Mutating a minibinder against a DUF2642 protein

The target is a DUF2642 domain-containing protein from Bacillales.

Target sequence: MNSQNVSMNSAIDPYVYQTLLSIQGAPVVVQTTQGSVRGGLKTVMPDHIVVEVSGTPFFVRTQQIVWVFPDQRYK

Starting binder sequence: SYFVFKAIMGASSPEELKKVIREVFKDASEELRKAIEKLHDSYKDLLKNPRLFRLFQLALFNFYEVIKAGGPQMVLDFIKDVLN

Structure prediction before any mutation:
């Protein structure tokens, strides 16, 4: 496989990808085509992200992401 | 969309971004405009972090694009959920 520049998918532009990388570990709300997922931004890859919800990893393909939003910390 | 993107991403402070929000979303319903402004005001402390500020700007642009594509309810529902 080539670099992540080649693997940067049609659904997330390079700017969005770099922004997400810069906030790994932060709490986020991810709007997807199927609904929203709320948790810690665990992994950022060119073709997917992983959001950890109460210890459970949720894999979200880049093509399913509509937006990623910073989340205010829950109590 | 280029001018809207440039206006949103060009804001250098939460105060400047609020002015941009009023302009960008001026033609949206009153309920949606108020929801977006409330979201911004609720996030004012978080927006002091430059990286989270940038993510917020990108999300605002996607709000605009979804509203323009006929999906303002998705944006409104999201905001209500985040603020709840």
């Amino acid at each position: 496989m080539n670099s992540q520049n080649v693997s940067m998918n049609s659904a997330i532009d390079p700017y969005v990808y770099q922004t997400l990388l810069s906030i790994q570990g932060a709490p986020v709300v991810v709007q997807t085509t199927q609904g929203s997922v709320r948790g810690g931004l665990k992994t950022v890859m060119p073709d997917h992200i992983v959001v950890e919800v109460s210890g459970t990893p949720f894999f979200v393909r880049t093509q399913q992401i509509v937006w990623v939003f910073p989340d205010q910390r829950y109590k | 969309s280029y001018f809207v993107f440039k206006a949103i991403m060009g804001a250098s402070s939460p105060e400047e971004l609020k002015k941009v929000i009023r302009e960008v979303f001026k033609d949206a319903s009153e309920e949606l405009r108020k929801a977006i402004e409330k979201l911004h005001d609720s996030y004012k402390d978080l927006l002091k972090n430059p990286r989270l500020f940038r993510l917020f700007q990108l999300a605002l642009f996607n709000f605009y694009e979804v509203i323009k594509a006929g999906g303002p309810q998705m944006v409104l529902d999201f905001i209500k959920d985040v603020l709840n």

All structures and binding outcomes here come from computation rather than measurement.

Consider a first step with three mutations in binder helix 4: L to V at position 52, F to S at position 56 and F to L at position 63. Together they are predicted to make binding far worse. V52 keeps the target's I23 and adds P70, but S56 trades the target's F69 for P70, and L63 no longer reaches the target's W67. Removing aromatic rings from an aromatic patch is a plausible cause, though no mutation can be blamed alone. The starting design stays.

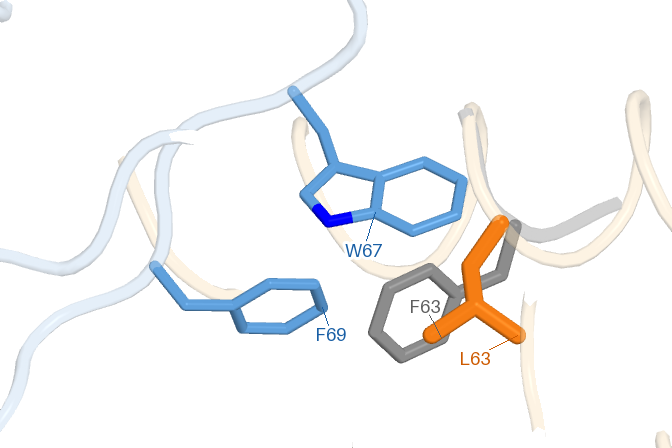
F to L at position 63 near target W67 and F69, with the old side chain in gray, the new one in orange and target residues in blue. Each close-up shows one of several predicted models, with close polar atoms joined by dashes; the discussion ignores those that don't recur across predictions.

Y to M at position 2 is evaluated next, and the computed call is neutral. Neither side chain makes steady contact with the target from this spot in helix 1, which probably explains the indifference. The mutation is not kept.

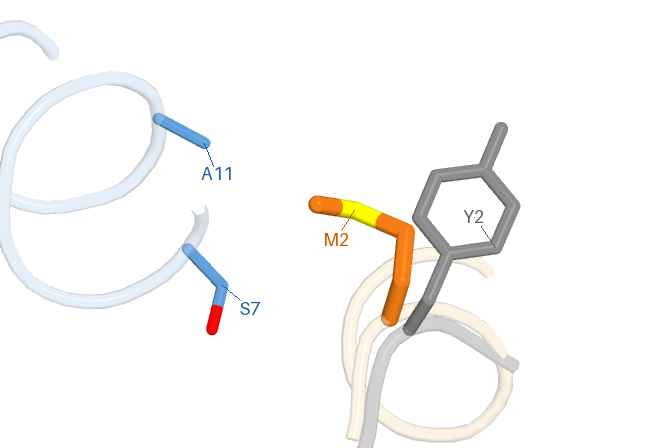
Y to M at position 2, with the old binder laid onto the new pose and target S7 and A11 drawn.

Summary for R to V at position 54, L to T at position 55 and V to Y at position 66, all in helix 4: a large predicted setback. Position 54 loses its hydrogen bond to target Y15 and its contact with T19. Binder L55 spans target T19, I23, V68, F69 and P70, whereas the smaller, polar threonine reaches only I23 and P70. Binder Y66 adds a contact with the target's own V66, apparently too little to compensate. All three are dropped.

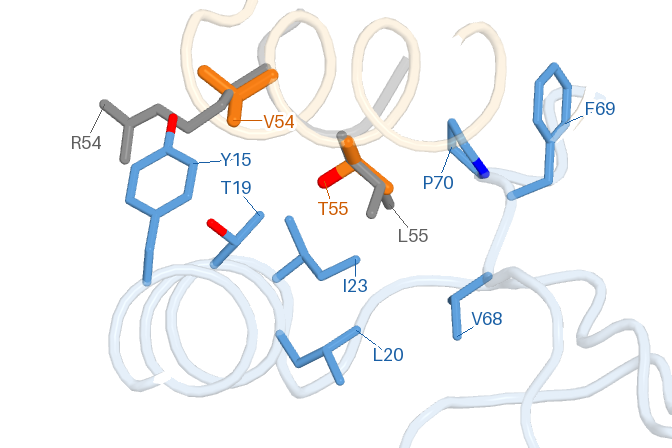
L to T at position 55 and R to V at position 54, with target residues including Y15, T19, I23 and P70.

The short version for L to F at position 46, F to L at position 56 and F to Y at position 78: much worse predicted binding. The original residues, in helices 3, 4 and 5, together cover target V29, W67, F69 and P70. The mutant cannot be placed reliably on the target, so there are no new contacts to explain the result. The starting design stands.

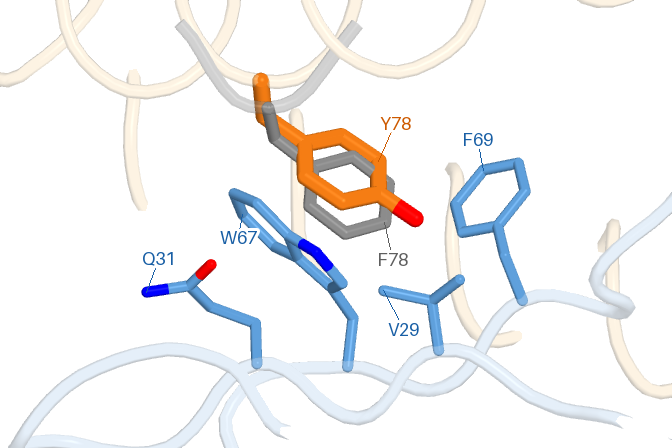
F to Y at position 78, with target V29, Q31, W67 and F69.

In this model, L to D at position 46 appears to leave the binder worse at binding the target. The helix 3 leucine rests against target P70. Aspartate hydrogen bonds to target Q72 instead, while binder L52 shifts from target I23 to P70. The new bond seems a poor exchange for nonpolar contact with a proline ring, and leucine stays.

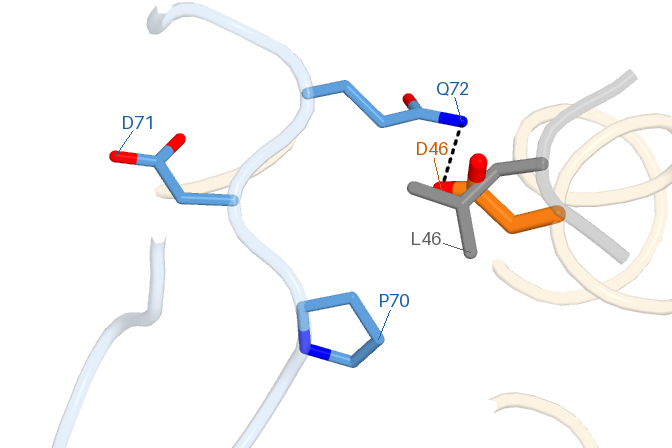
L to D at position 46, with target P70, D71 and Q72.

Honestly, the mutant with V to M at position 82 looks like an improvement in the prediction. From helix 5, valine only grazes target R38 and F69. The longer, flexible methionine settles against target V29 and F69, probably filling out the hydrophobic cover over these strands, even though binder L55 loses touch with F69. This becomes the best design so far.

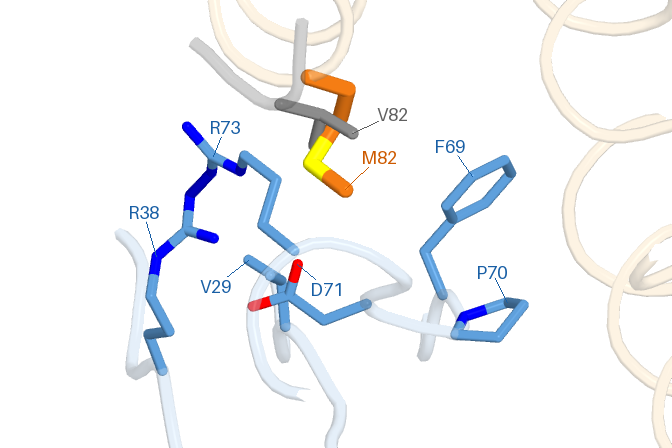
V to M at position 82, with target residues including V29, R38 and F69.

Consider I to L at position 8, which is predicted to leave binding about where it is. Neither isomer holds a contact with the target from helix 1. Binder R51 loses a hydrogen bond to the backbone of target S22, with no evident cost. The mutation is not carried forward.

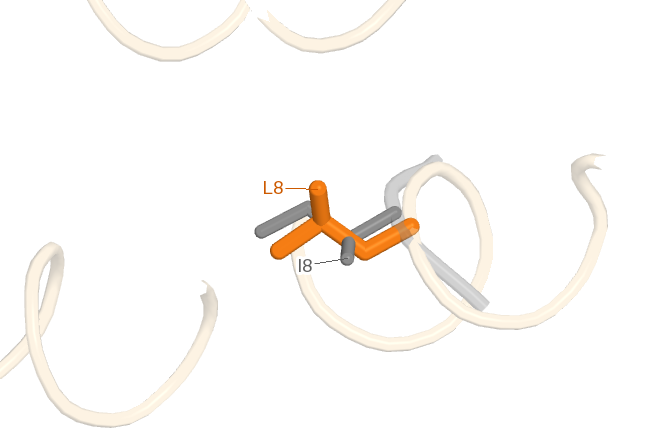
I to L at position 8, with no target residue close enough to draw.

G to N at position 71 is evaluated for its effect on binding, and the predicted call is neutral. This binder loop position has no lasting target contact before or after. A backbone hydrogen bond appears from binder N84 to target R73 without a clear benefit, and glycine stays.

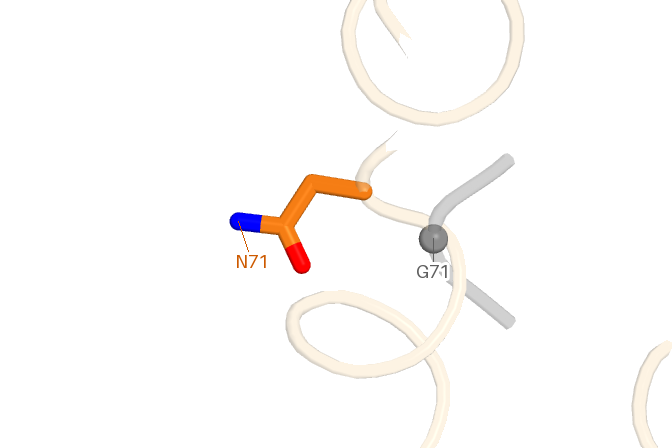
G to N at position 71, with no target residue within drawing range.

Summary for L to D at position 46, now on the design carrying M82: a large computed setback. Aspartate forms a hydrogen bond with target Q72 and a salt bridge with K75, but again gives up P70. Binder S42 also loses its bond to target Q72, and binder L52 its contact with target I23. Charged groups pay a price for shedding water, which may be why attractive polar contacts fail to replace the leucine. The mutation is dropped.

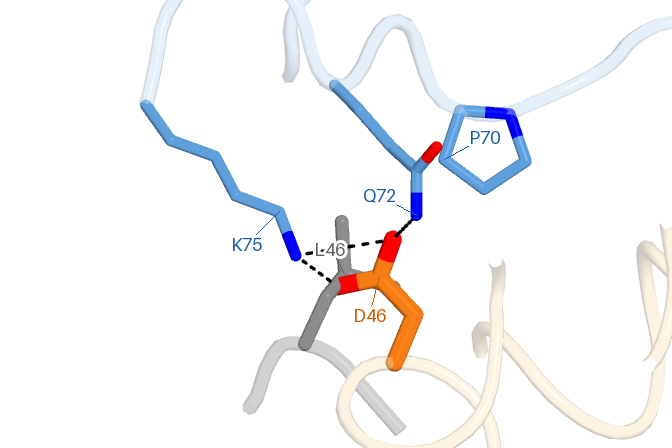
L to D at position 46, with target P70, Q72 and K75.

The short version for Y to M at position 2, M to Q at position 9 and N to S at position 62: better binding is expected. In helix 1, M2 has no steady target contact, while Q9 keeps methionine's contact with target Y15 and adds a hydrogen bond to it. In helix 4, S62 does what asparagine does, bonding to the backbone of target V66 and touching W67. The glutamine's new bond is a tempting explanation, especially as M2 alone is neutral in the starting design, but this step cannot divide the credit. All three join M82 in the best design so far.

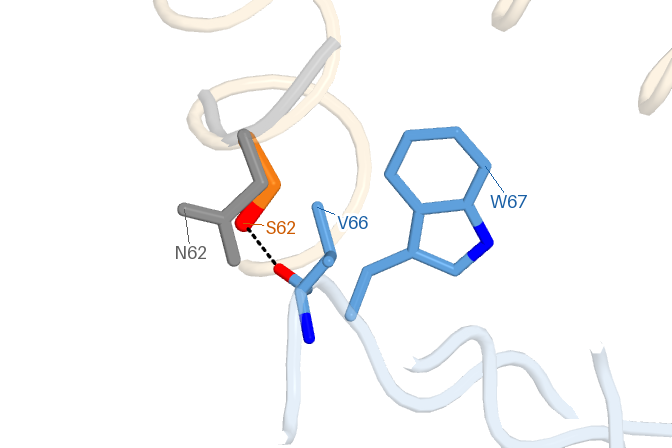
N to S at position 62, with target V66 and W67.

In this model, combining F to Y at position 5, L to M at position 39 and F to Y at position 63 appears to leave the binder far worse at binding. In helix 1, position 5 goes from firm to glancing contact with target Y15, and binder Q9 loses its hydrogen bond there. Binder L46 also lets go of target Q72. M39 in helix 3 and Y63 in helix 4 keep their partners on the target. The added hydroxyls may fit poorly against aromatic neighbors, but neither is tested alone. None of the three is kept.

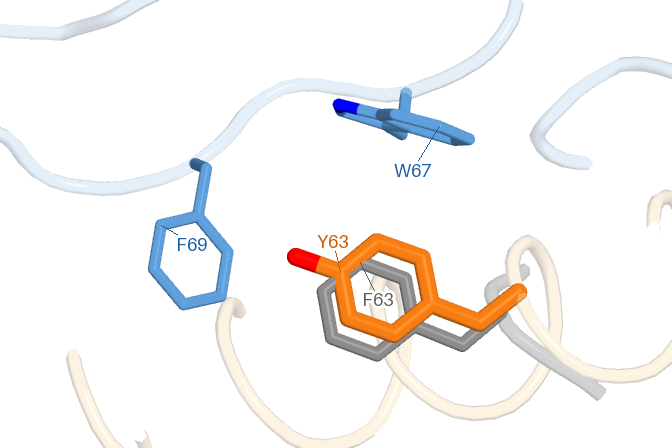
F to Y at position 63, with target W67 and F69.

Honestly, the mutant with Y to N at position 43, R to M at position 51 and R to W at position 54 looks like a big move backward in predicted binding. In helix 3, Y43 lies along target F69, P70 and Q72 and bonds to the P70 backbone, while asparagine retains only F69. In helix 4, M51 and W54 both gain contact with target T19, W54 with a hydrogen bond, but position 51 loses its bond to the target's S22 backbone. Binder Q9 and S42 lose hydrogen bonds too. The losses seem to outweigh the gains, and the set is discarded.

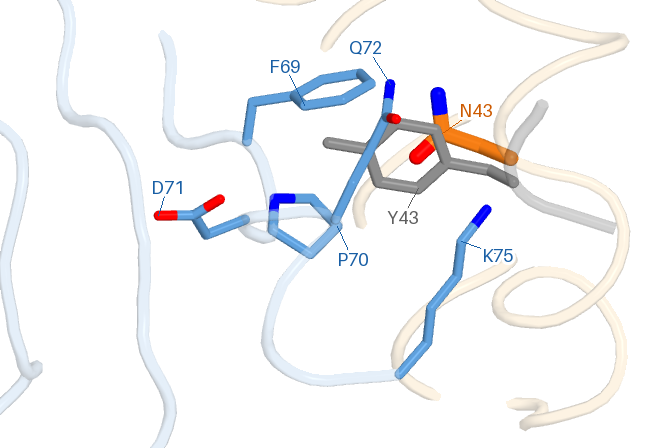
Y to N at position 43, with target residues including F69, P70 and Q72.

Consider D to E at position 81, which tends to leave modelled binding alone. The longer acid in helix 5 keeps the backbone hydrogen bond to target R73 but loses the salt bridges to R38 and R73, suggesting that these charge pairs contribute little. Aspartate stays.

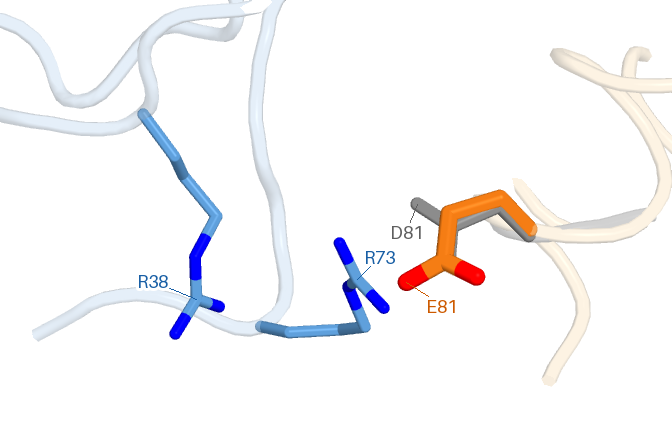
D to E at position 81, with target R38 and R73.

F to Y at position 78 is evaluated on its own, and the computed call is unfavorable. The helix 5 ring still meets target V29, W67 and F69, but it brings a hydroxyl to a largely nonpolar patch, which may be costly. Elsewhere, binder L52 replaces L46 against target P70, and binder D81 loses its salt bridge to target R38 and its backbone bond to R73. Phenylalanine is retained.

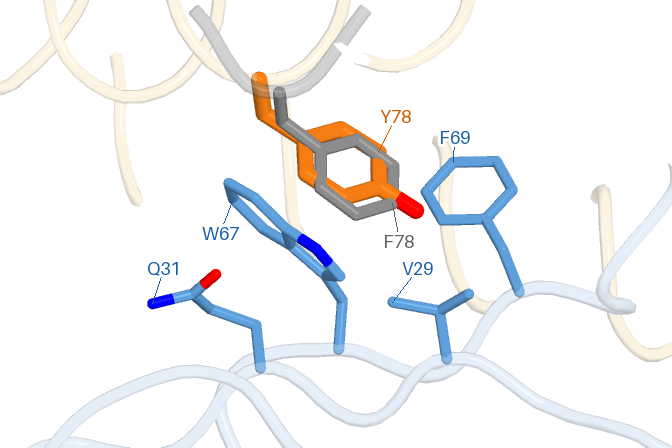
F to Y at position 78, with target V29, Q31, W67 and F69.

Summary for L to R at position 39, R to G at position 54 and L to I at position 58: a major predicted setback. Binder R39 keeps target F69 and adds a hydrogen bond to Q72, and binder I58 keeps target Y15, V16 and T19. Glycine nearly abandons the arginine's contact with target Y15 and may also loosen helix 4. Binder S62 and D81 lose polar links to target V66 and R73, respectively. The blame cannot be separated, and all three mutations are dropped.

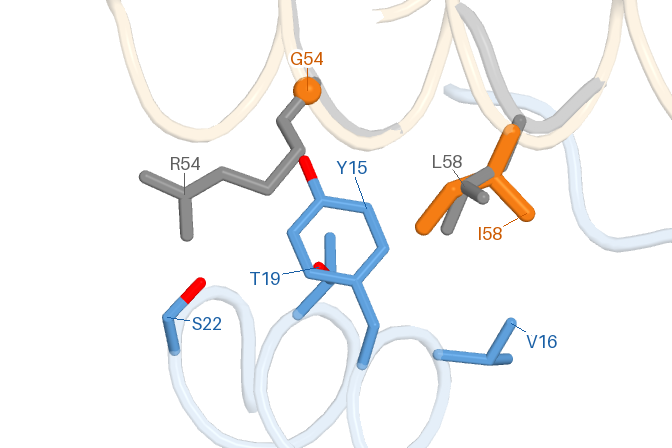
L to I at position 58 and R to G at position 54, with target Y15, V16, T19 and S22.

The short version for F to A at position 63: likely worse binding, by the prediction. The helix 4 phenylalanine bridges target W67 and F69, whereas alanine just brushes W67. Binder Y43 and S62 also lose contact with target F69 and W67, respectively, so the ring seems to support nearby packing as well as its own. F63 stays.

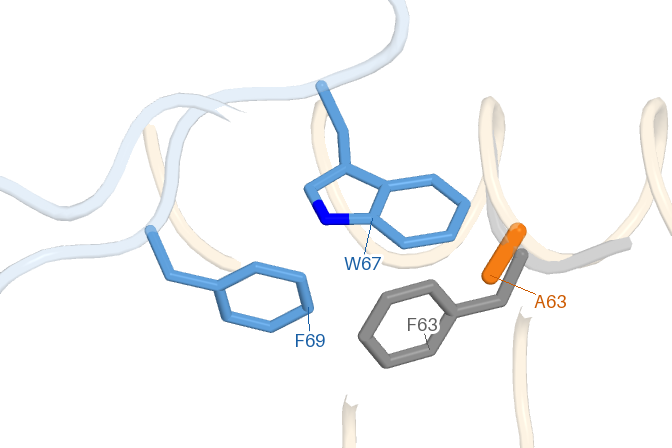
F to A at position 63, with target W67 and F69.

In this model, combining L to F at position 46, R to E at position 54 and F to V at position 78 appears to weaken binding greatly. Binder F46 keeps target P70 and Q72, but E54 leaves target Y15, and V78 loses target V29 and F69, holding only W67. Among other shifts, binder M74 slips off that tryptophan. Thinner coverage of both the target's helix and its strands is a plausible cause, and none of these mutations is kept.

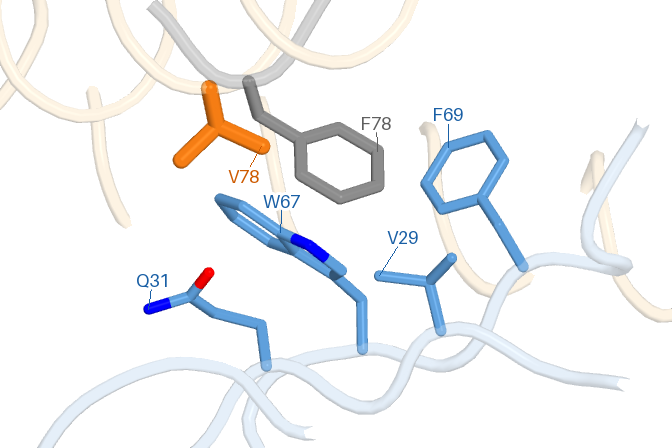
F to V at position 78, with target V29, Q31, W67 and F69.

The best design overall carries Y to M at position 2, M to Q at position 9, N to S at position 62 and V to M at position 82. It is predicted to bind far better than the start, with a confidently modelled interface.

Final binder sequence: SMFVFKAIQGASSPEELKKVIREVFKDASEELRKAIEKLHDSYKDLLKNPRLFRLFQLALFSFYEVIKAGGPQMVLDFIKDMLN

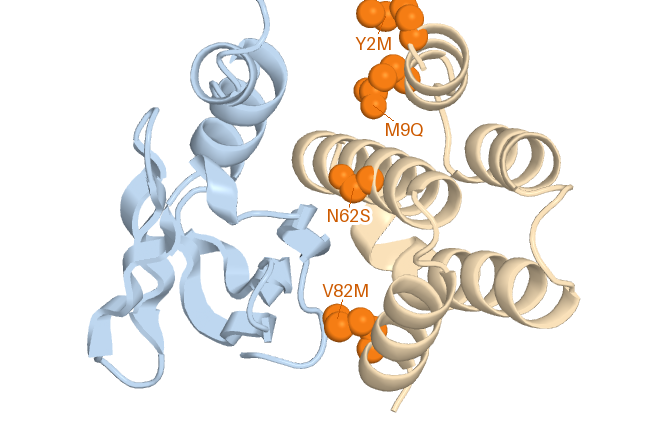
The whole final complex, with the target in pale blue, the binder in pale orange and the side chains that differ from the start as orange spheres.

The predictions favor broad hydrophobic cover over the target's strand residues V29, W67 and F69. Single mutations give the firmest evidence: binder position 63 prefers phenylalanine to alanine, 78 prefers phenylalanine to tyrosine, and 82 gains from methionine's reach. Beside target P70, binder position 46 prefers leucine to aspartate, even when the acid finds polar partners.

Combined mutations give more tentative support to binder Y43 and F56 against target F69, and to binder L55 between the target's helix and strand. Around target Y15, the favored binder has F5, a hydrogen-bonding Q9, a long R54 and a nonpolar L58, while its small, polar S62 bonds to the target's V66 backbone. The swaps tried at binder positions 2, 8, 71 and 81 make little difference. What the predictions discourage is shrinking the large nonpolar side chains at the interface, adding hydroxyls to their rings, or trading hydrophobic contact for a charge.